This design effort concerned a nanobody, a single-domain antibody of 113 residues, aimed at an SMI1/KNR4 family protein from Lysobacter. The target sequence, which may be one domain of a longer protein, was:

Target: MGFKEDLLQTGLVVEQEIEGCSQEEVDALAKSIGRPLPKAYVEFLLAMGRKAGDFMAGTDTFWRHLSWLQKTAERLVAERSAAPLPESAFVFYMHQGYEFGYFLLDEGDDPPVYQFVTMKARSERVTDSLTGYFNEMLKLFRE

The nanobody at the outset, numbered sequentially along the chain rather than by an antibody scheme, was:

Starting binder: DVQLQASGGGSVQAGGSLRLSCVASQNIGIFKFAGWYRQVPGSQRERVALIFGDTTRLAGSVEGRFTISRDNAKNSIYLQMNNLKPEDSAVYYCRAVLRTAYWGQGTQVTVSS

The structures below were computed, and every claim about binding came from a prediction model, not from a bench experiment.

The site on the target combined several surfaces. Strands supplied Tyr93, His95, Tyr98, Glu99, Gln115 and Val126. Loops supplied Leu12, Asp54, Ala57, Gly58 and Thr59. Near the C-terminus, a helix carrying Met137, Leu140 and Phe141 led to Glu143. It was therefore a mixture of greasy patches, aromatic rings and acidic groups.

In the starting model, the binder's CDR1 lay along His95, Gln96 and Tyr98, with Lys32 in a salt bridge to Glu99 and Phe33 against Phe141. In CDR2, Phe52 packed on Asp54, Ala57 and Phe141, while Arg57 paired with Glu17 and Asp54. In CDR3, Arg95 held Glu143 and Val97 met Leu140. Each mutant below was compared with the incumbent, meaning the best design up to that point.

## I30L with F31N

The binder with I30L and F31N should, by prediction, bind the target far less avidly than the incumbent, which was still the starting design. Ile30 and Phe31 sit side by side in CDR1. Ile30 had packed on the target's Tyr98 and made a backbone hydrogen bond to His95; Phe31 only grazed His95. The model could not place the mutant with confidence, so its new contacts are unknown. Swapping greasy Phe31 for polar Asn may have hurt beside these rings, but the edits were not separated.

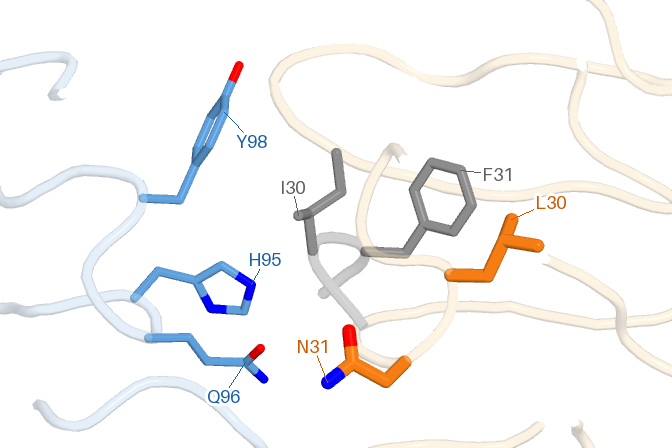
I30L and F31N laid onto the earlier design's pose, with the old side chains in gray, the new ones in orange and the target's His95, Gln96 and Tyr98 in blue. These views use one predicted model apiece and draw its polar contacts as dashes; a bond that most other predictions lack is treated as absent in the text.

## G53D with A101S

Checked G53D and A101S in silico; the pair looked like a binder upgrade, and both edits were carried forward. Gly53, in CDR2, had no steady contact with the target, and Asp53 came only loosely near Gly58 and Gln96. Ala101, in CDR3, had brushed Leu140; Ser101 touched both Leu140 and Glu143 lightly. Both edits added polarity at the rim, but contacts this faint do not really explain the predicted gain.

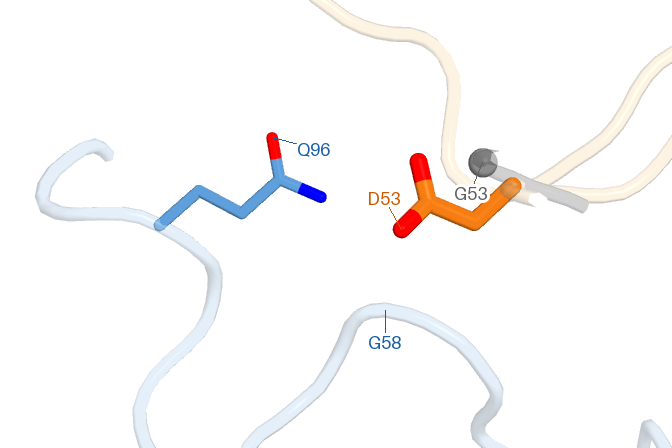
G53D in CDR2, shown with the target's Gly58 and Gln96.

## F52P with R95Y

F52P and R95Y in the binder were expected to lower affinity for the target by a large margin, so the incumbent stayed. Phe52 had packed on the target's Asp54 and Phe141. Arg95, at the start of CDR3, had formed a salt bridge with Glu143 and hydrogen bonds to the backbone of Leu140 and Glu143. The mutant had no trustworthy pose. Tyr carries no positive charge to pair with Glu143, a likely part of the loss, though F52P also removed an aromatic ring.

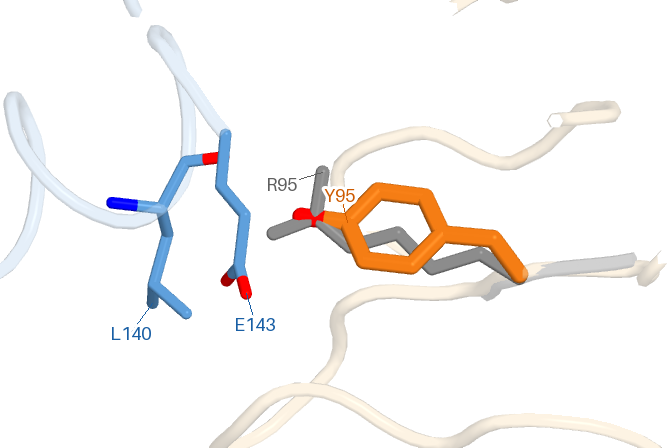
R95Y laid onto the earlier design's pose, near the target's Leu140 and Glu143.

## R57N with S101P

In the model, R57N and S101P rendered the binder far less sticky toward the target, and neither was kept. Arg57, in CDR2, had bridged to two acids, Glu17 and Asp54, and hydrogen-bonded to the backbone of Leu12. Ser101 had made only light contact with Leu140 and Glu143. No reliable placement came back for the mutant. Neutral Asn cannot replace Arg's charge pairing, which probably mattered, but S101P may have contributed.

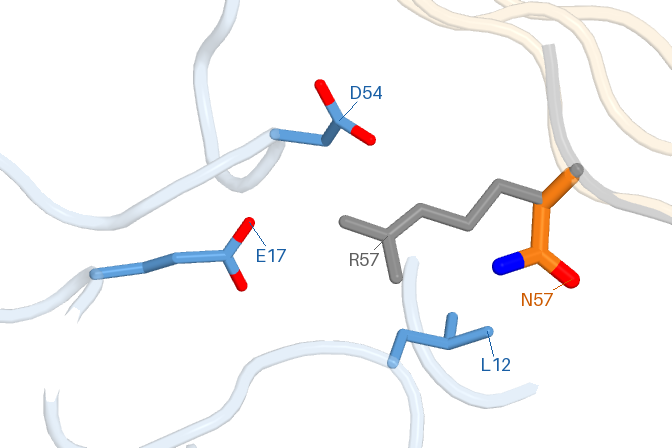
R57N laid onto the earlier design's pose, with the target's Leu12, Glu17 and Asp54.

## F31Y with F33I

If you make F31Y and F33I in this binder, predicted binding to the target goes down, a plain loss rather than a collapse. The incumbent held. Tyr31 stayed near His95, much as Phe31 had. Phe33, also in CDR1, had packed on both Leu140 and Phe141, whereas Ile33 kept only Phe141. The smaller, non-aromatic side chain probably covered less of the greasy helix. New contacts from Asp53 to Ala57 and from Ser101 to Glu143 did not make up the difference.

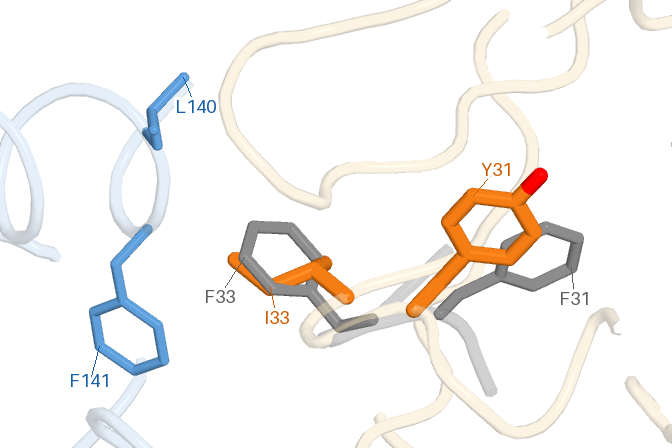
F31Y and F33I in CDR1, with the target's Leu140 and Phe141.

## F52L with V97M

The binder with F52L and V97M should, by prediction, bind the target much less avidly than the incumbent, which remained in place. Leu52 still packed on Asp54 but lost Phe141. Met97, in CDR3, kept Val97's contact with Leu140. Elsewhere the binder's Leu50 lost Leu12, while Arg47 gained a hydrogen bond to the backbone of Phe141. Losing an aromatic ring at position 52 is a plausible cause, though V97M cannot be cleared.

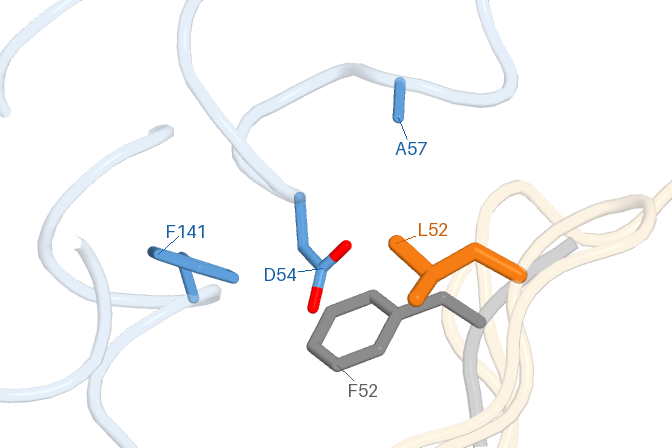
F52L in CDR2, shown with the target's Asp54, Ala57 and Phe141.

## F52Y with R57I

Checked F52Y and R57I in silico; the pair looked like a severe binder downgrade and was dropped. Both positions are in CDR2. Phe52 had packed on Asp54 and Phe141, and Arg57 had its salt bridges to Glu17 and Asp54. The mutant's pose was too uncertain to read. Tyr keeps the aromatic ring, but Ile gives up a positive charge facing two acids, so R57I is the likelier culprit, without proof from this pair alone.

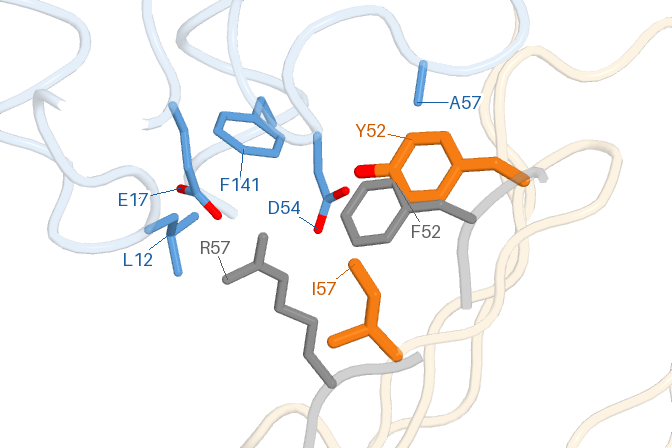
F52Y and R57I in CDR2, with the target's Leu12, Glu17, Asp54, Ala57 and Phe141.

## F33V with R57D

F33V and R57D in the binder were expected to lower affinity for the target sharply, and the incumbent was unchanged. Phe33 had covered Leu140 and Phe141; Arg57 had paired with Glu17 and Asp54. The model again gave no dependable pose. R57D put a negative charge where the target already presents two, so repulsion is a reasonable inference. The smaller Val33 may have added to the damage.

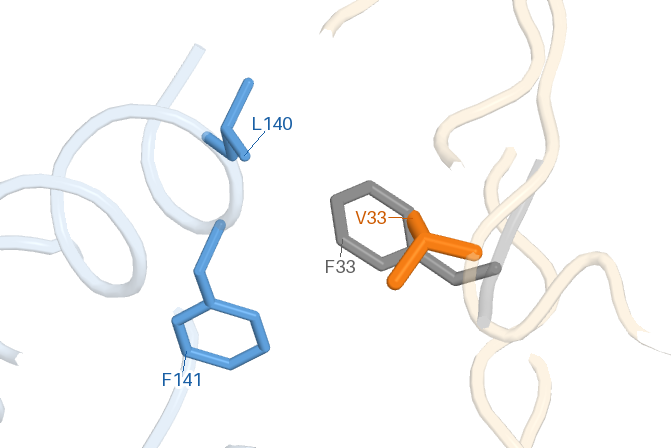
F33V laid onto the earlier design's pose, near the target's Leu140 and Phe141.

## I30H with T100I

In the model, I30H and T100I rendered the binder no more or less sticky toward the target, so the incumbent was retained. His30 packed on Tyr98 and made a backbone hydrogen bond to His95, where Ile30 in this comparison had shown only light contact with His95, Gln96 and Tyr98. Ile100, in CDR3, stayed at the edge of Leu140 as Thr100 had. Arg99 gained a hydrogen bond to the backbone of Val126. The contacts looked richer, yet they brought no predicted gain, and nothing in them says why.

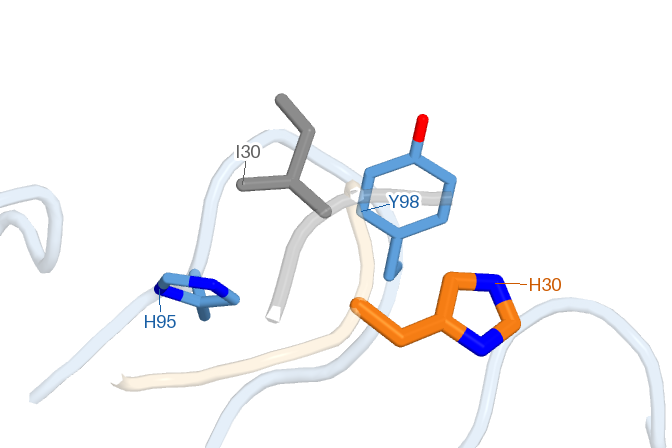
I30H in CDR1, with the old binder laid onto the new pose beside the target's His95 and Tyr98.

## K32Y with R99Y

If you make K32Y and R99Y in this binder, predicted binding to the target goes down, clearly though not drastically. The edits were set aside. Lys32 and Arg99, from CDR1 and CDR3, had both formed salt bridges with Glu99. Tyr32 packed on His95 and Met137 instead, and Tyr99 on Gln115, while Asn27 gained a hydrogen bond to Tyr98. Two positive charges facing an acid were gone, which may account for the loss; this pair could not say which one mattered more.

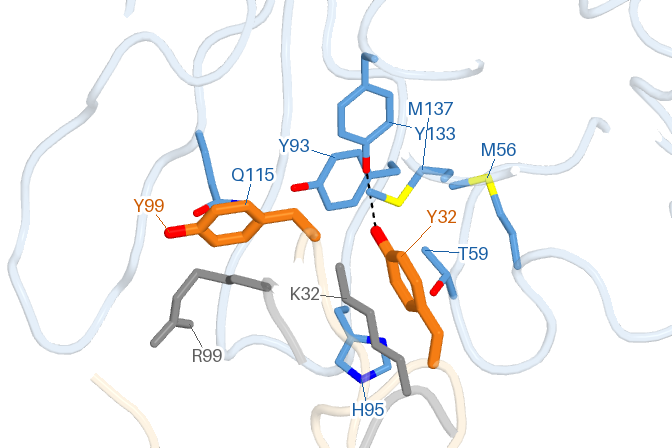
K32Y and R99Y, with nearby target residues including His95, Gln115 and Met137.

## K32Y with F52Y

The binder with K32Y and F52Y should, by prediction, bind the target more avidly than the incumbent, and both edits were carried forward. Tyr32 packed on Thr59, His95, Glu99 and Met137 and hydrogen-bonded to Tyr93 and Glu99. Tyr52 gave up Phe141 but hydrogen-bonded to Asp54 and packed on Asp54, Ala57 and Gly58. Some contacts were lost, including Phe33 to Leu140 and Tyr37 to Glu143. Tyr can offer both a ring and a polar group, which probably suited this mixed surface. K32Y had also been in the preceding losing pair, so its partner evidently mattered.

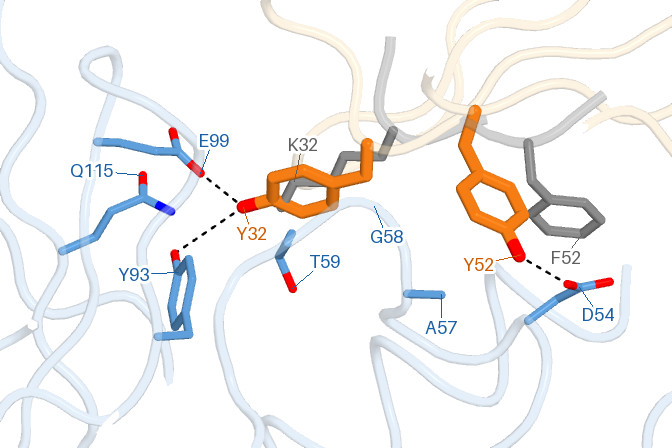
K32Y and F52Y, with target residues including Asp54, Thr59, Tyr93 and Glu99.

## I30L with F33Y

Checked I30L and F33Y in silico; the pair looked like a major binder downgrade, and neither edit was adopted. Leu30 kept the backbone hydrogen bond to His95 and the packing on Tyr98. Tyr33 still packed on Phe141, as Phe33 had. The listed contacts therefore do not explain the drop. One possibility is that Tyr's added polar group sat poorly in greasy surroundings, but that is a guess.

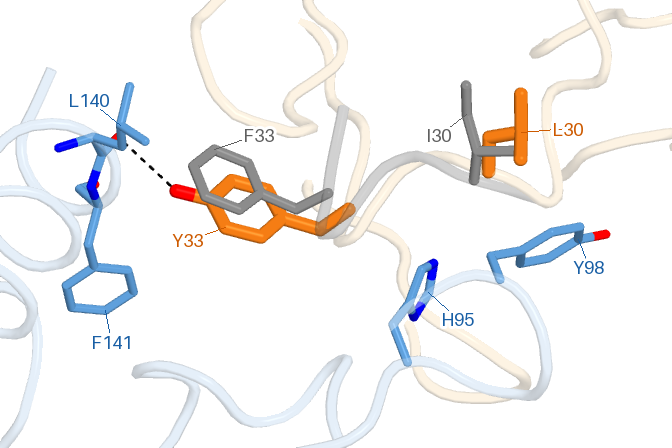
I30L and F33Y in CDR1, with the target's His95, Tyr98, Leu140 and Phe141.

## I30L with R99S

I30L and R99S in the binder were expected to lower affinity for the target, a plain loss that left the incumbent standing. Leu30 again reproduced Ile30's contacts with His95 and Tyr98. Arg99 had packed on Gln115; the much shorter Ser99 only skimmed Leu140. Phe33 also lost Phe141, and Arg47 lost Leu12. The loss of Arg's reach at position 99 is the more visible change, though I30L was not tested alone.

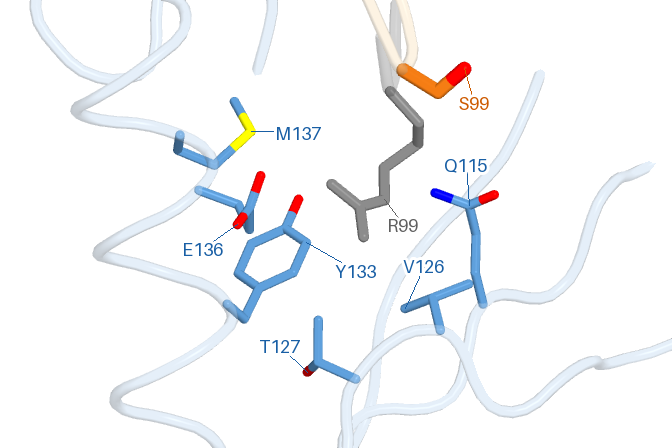
R99S in CDR3, with nearby target residues including Gln115, Val126 and Met137.

## L98D with T100R

In the model, L98D and T100R rendered the binder stickier toward the target, and both joined the incumbent. Both positions are in CDR3. Leu98 had lightly touched Glu99 and Leu140; Asp98 kept only a slight contact with Leu140. Arg100, like Thr100 before it, merely brushed Leu140. Meanwhile, Phe33 lost its packing on Phe141 and Arg99 its packing on Gln115. On contacts alone this should not have helped, so the cause of the predicted gain remains open.

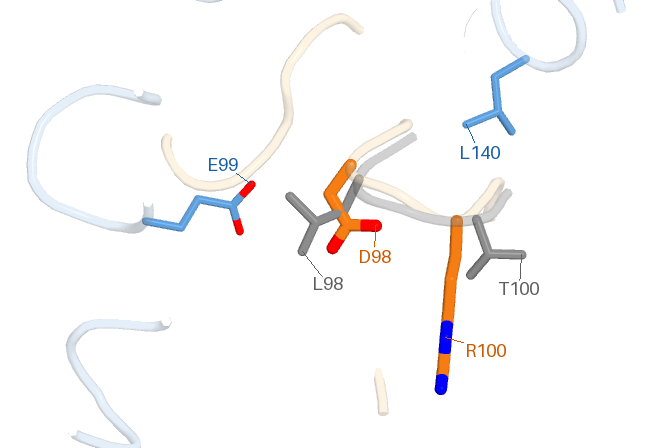
L98D and T100R in CDR3, with the target's Glu99 and Leu140.

## I30G with Y32S

If you make I30G and Y32S in this binder, predicted binding to the target goes down steeply. The edits were rejected. Gly30 lost Ile30's packing on Tyr98 and its backbone hydrogen bond to His95. Ser32 replaced Tyr32's broad set of contacts with hydrogen bonds to Gly58 and Thr59. The binder shifted on the target, and Gly29 and Phe31 lost their backbone hydrogen bonds to His95. Removing two bulky side chains together probably loosened CDR1, with the blame shared between them.

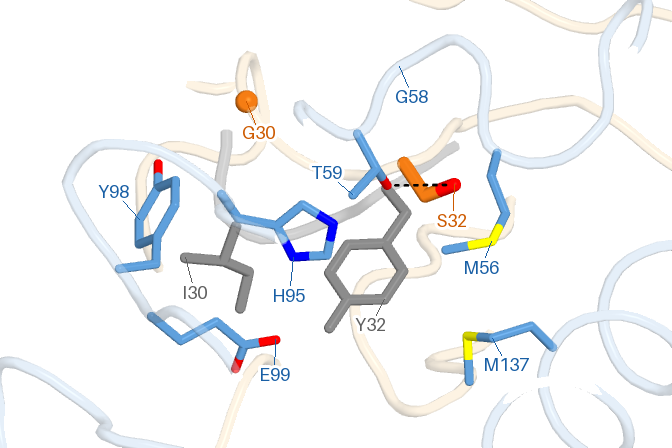
I30G and Y32S in CDR1, with target residues including Thr59, His95, Tyr98 and Glu99.

## G29K with V97M

The binder with G29K and V97M should, by prediction, bind the target far less avidly than the incumbent, which was kept. Gly29, in CDR1, had made a backbone hydrogen bond to His95, and Val97 had packed on Leu140. No credible pose emerged for the mutant. A long, charged Lys where there had been no side chain may have crowded this contact, but V97M came with it.

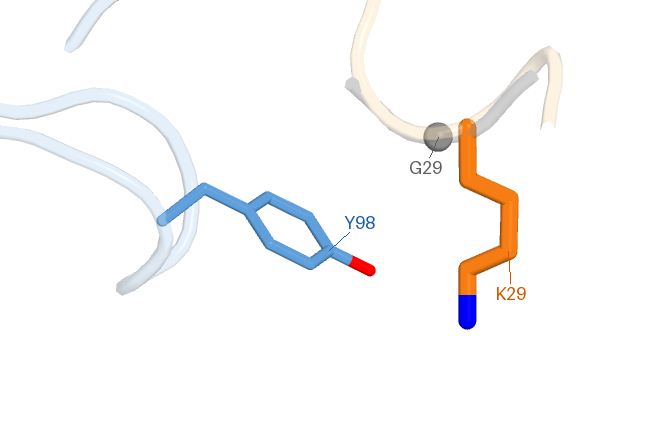
G29K in CDR1, with the target's Tyr98.

## G29S with R95Y

Checked G29S and R95Y in silico; the pair looked like a drastic binder downgrade, and the incumbent stood. Gly29 had its backbone hydrogen bond to His95. Arg95 had a salt bridge with Glu143 and a hydrogen bond to the backbone of Leu140. The mutant could not be placed reliably. Losing Arg95's positive charge next to Glu143 is the likeliest reason, with some doubt left over for G29S.

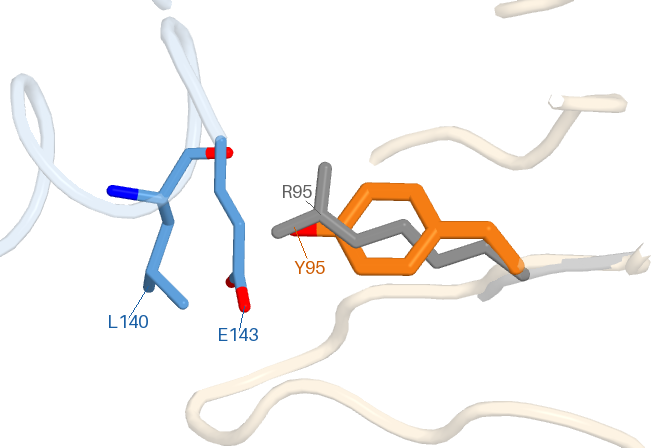
R95Y laid onto the earlier design's pose, near the target's Leu140 and Glu143.

## The final design

The overall best was the incumbent carrying G53D, A101S, K32Y, F52Y, L98D and T100R, predicted to bind far better than the starting binder:

Final binder: DVQLQASGGGSVQAGGSLRLSCVASQNIGIFYFAGWYRQVPGSQRERVALIYDDTTRLAGSVEGRFTISRDNAKNSIYLQMNNLKPEDSAVYYCRAVDRRSYWGQGTQVTVSS

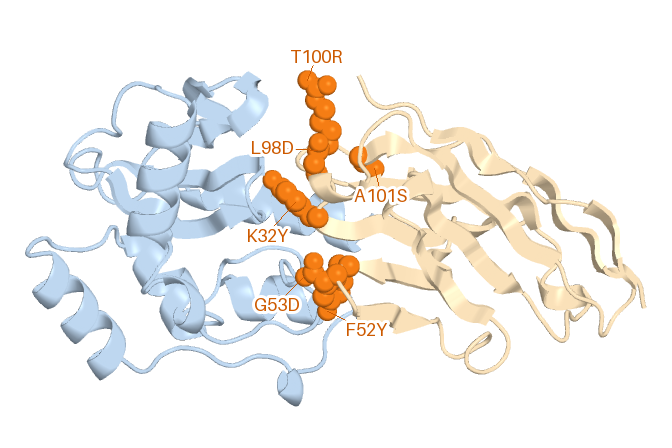
The whole final complex, with the target in pale blue, the binder in pale orange and the side chains that differ from the start as orange spheres.

## What this target wants from a binder

The predictions favored a binder that met the target's acids with Arg in two places. Arg95 faced Glu143, and Arg57 faced Asp54. Every replacement tried at either position fell in a heavily losing pair, so both are best left alone. Arg99 also looked worth keeping, since Tyr and Ser there each came with a loss.

Positions 32 and 52 favored Tyr, at least together. Tyr32 reached Tyr93, His95 and Glu99, and Tyr52 reached Asp54. Pro and Leu at 52, and Ser at 32, appeared only in losing pairs. F52Y also failed once, alongside R57I, so its benefit may depend on an intact Arg57.

In CDR1, Gly29, Ile30 and Phe31 lined up along His95, largely through their backbones. Nothing tried at these positions improved the prediction, and His30 merely held even. Phe33 tolerated none of Ile, Val or Tyr in the pairs tested, even though its own contacts came and went. Val97 is likewise safer unchanged, since Met there appeared in two losing pairs.

At the rim, Asp53 with Ser101 and Asp98 with Arg100 were favored as pairs, for reasons the contacts do not show. Pro at 101 is best avoided. Because every mutant carried two edits, testing them singly would be the most useful next step.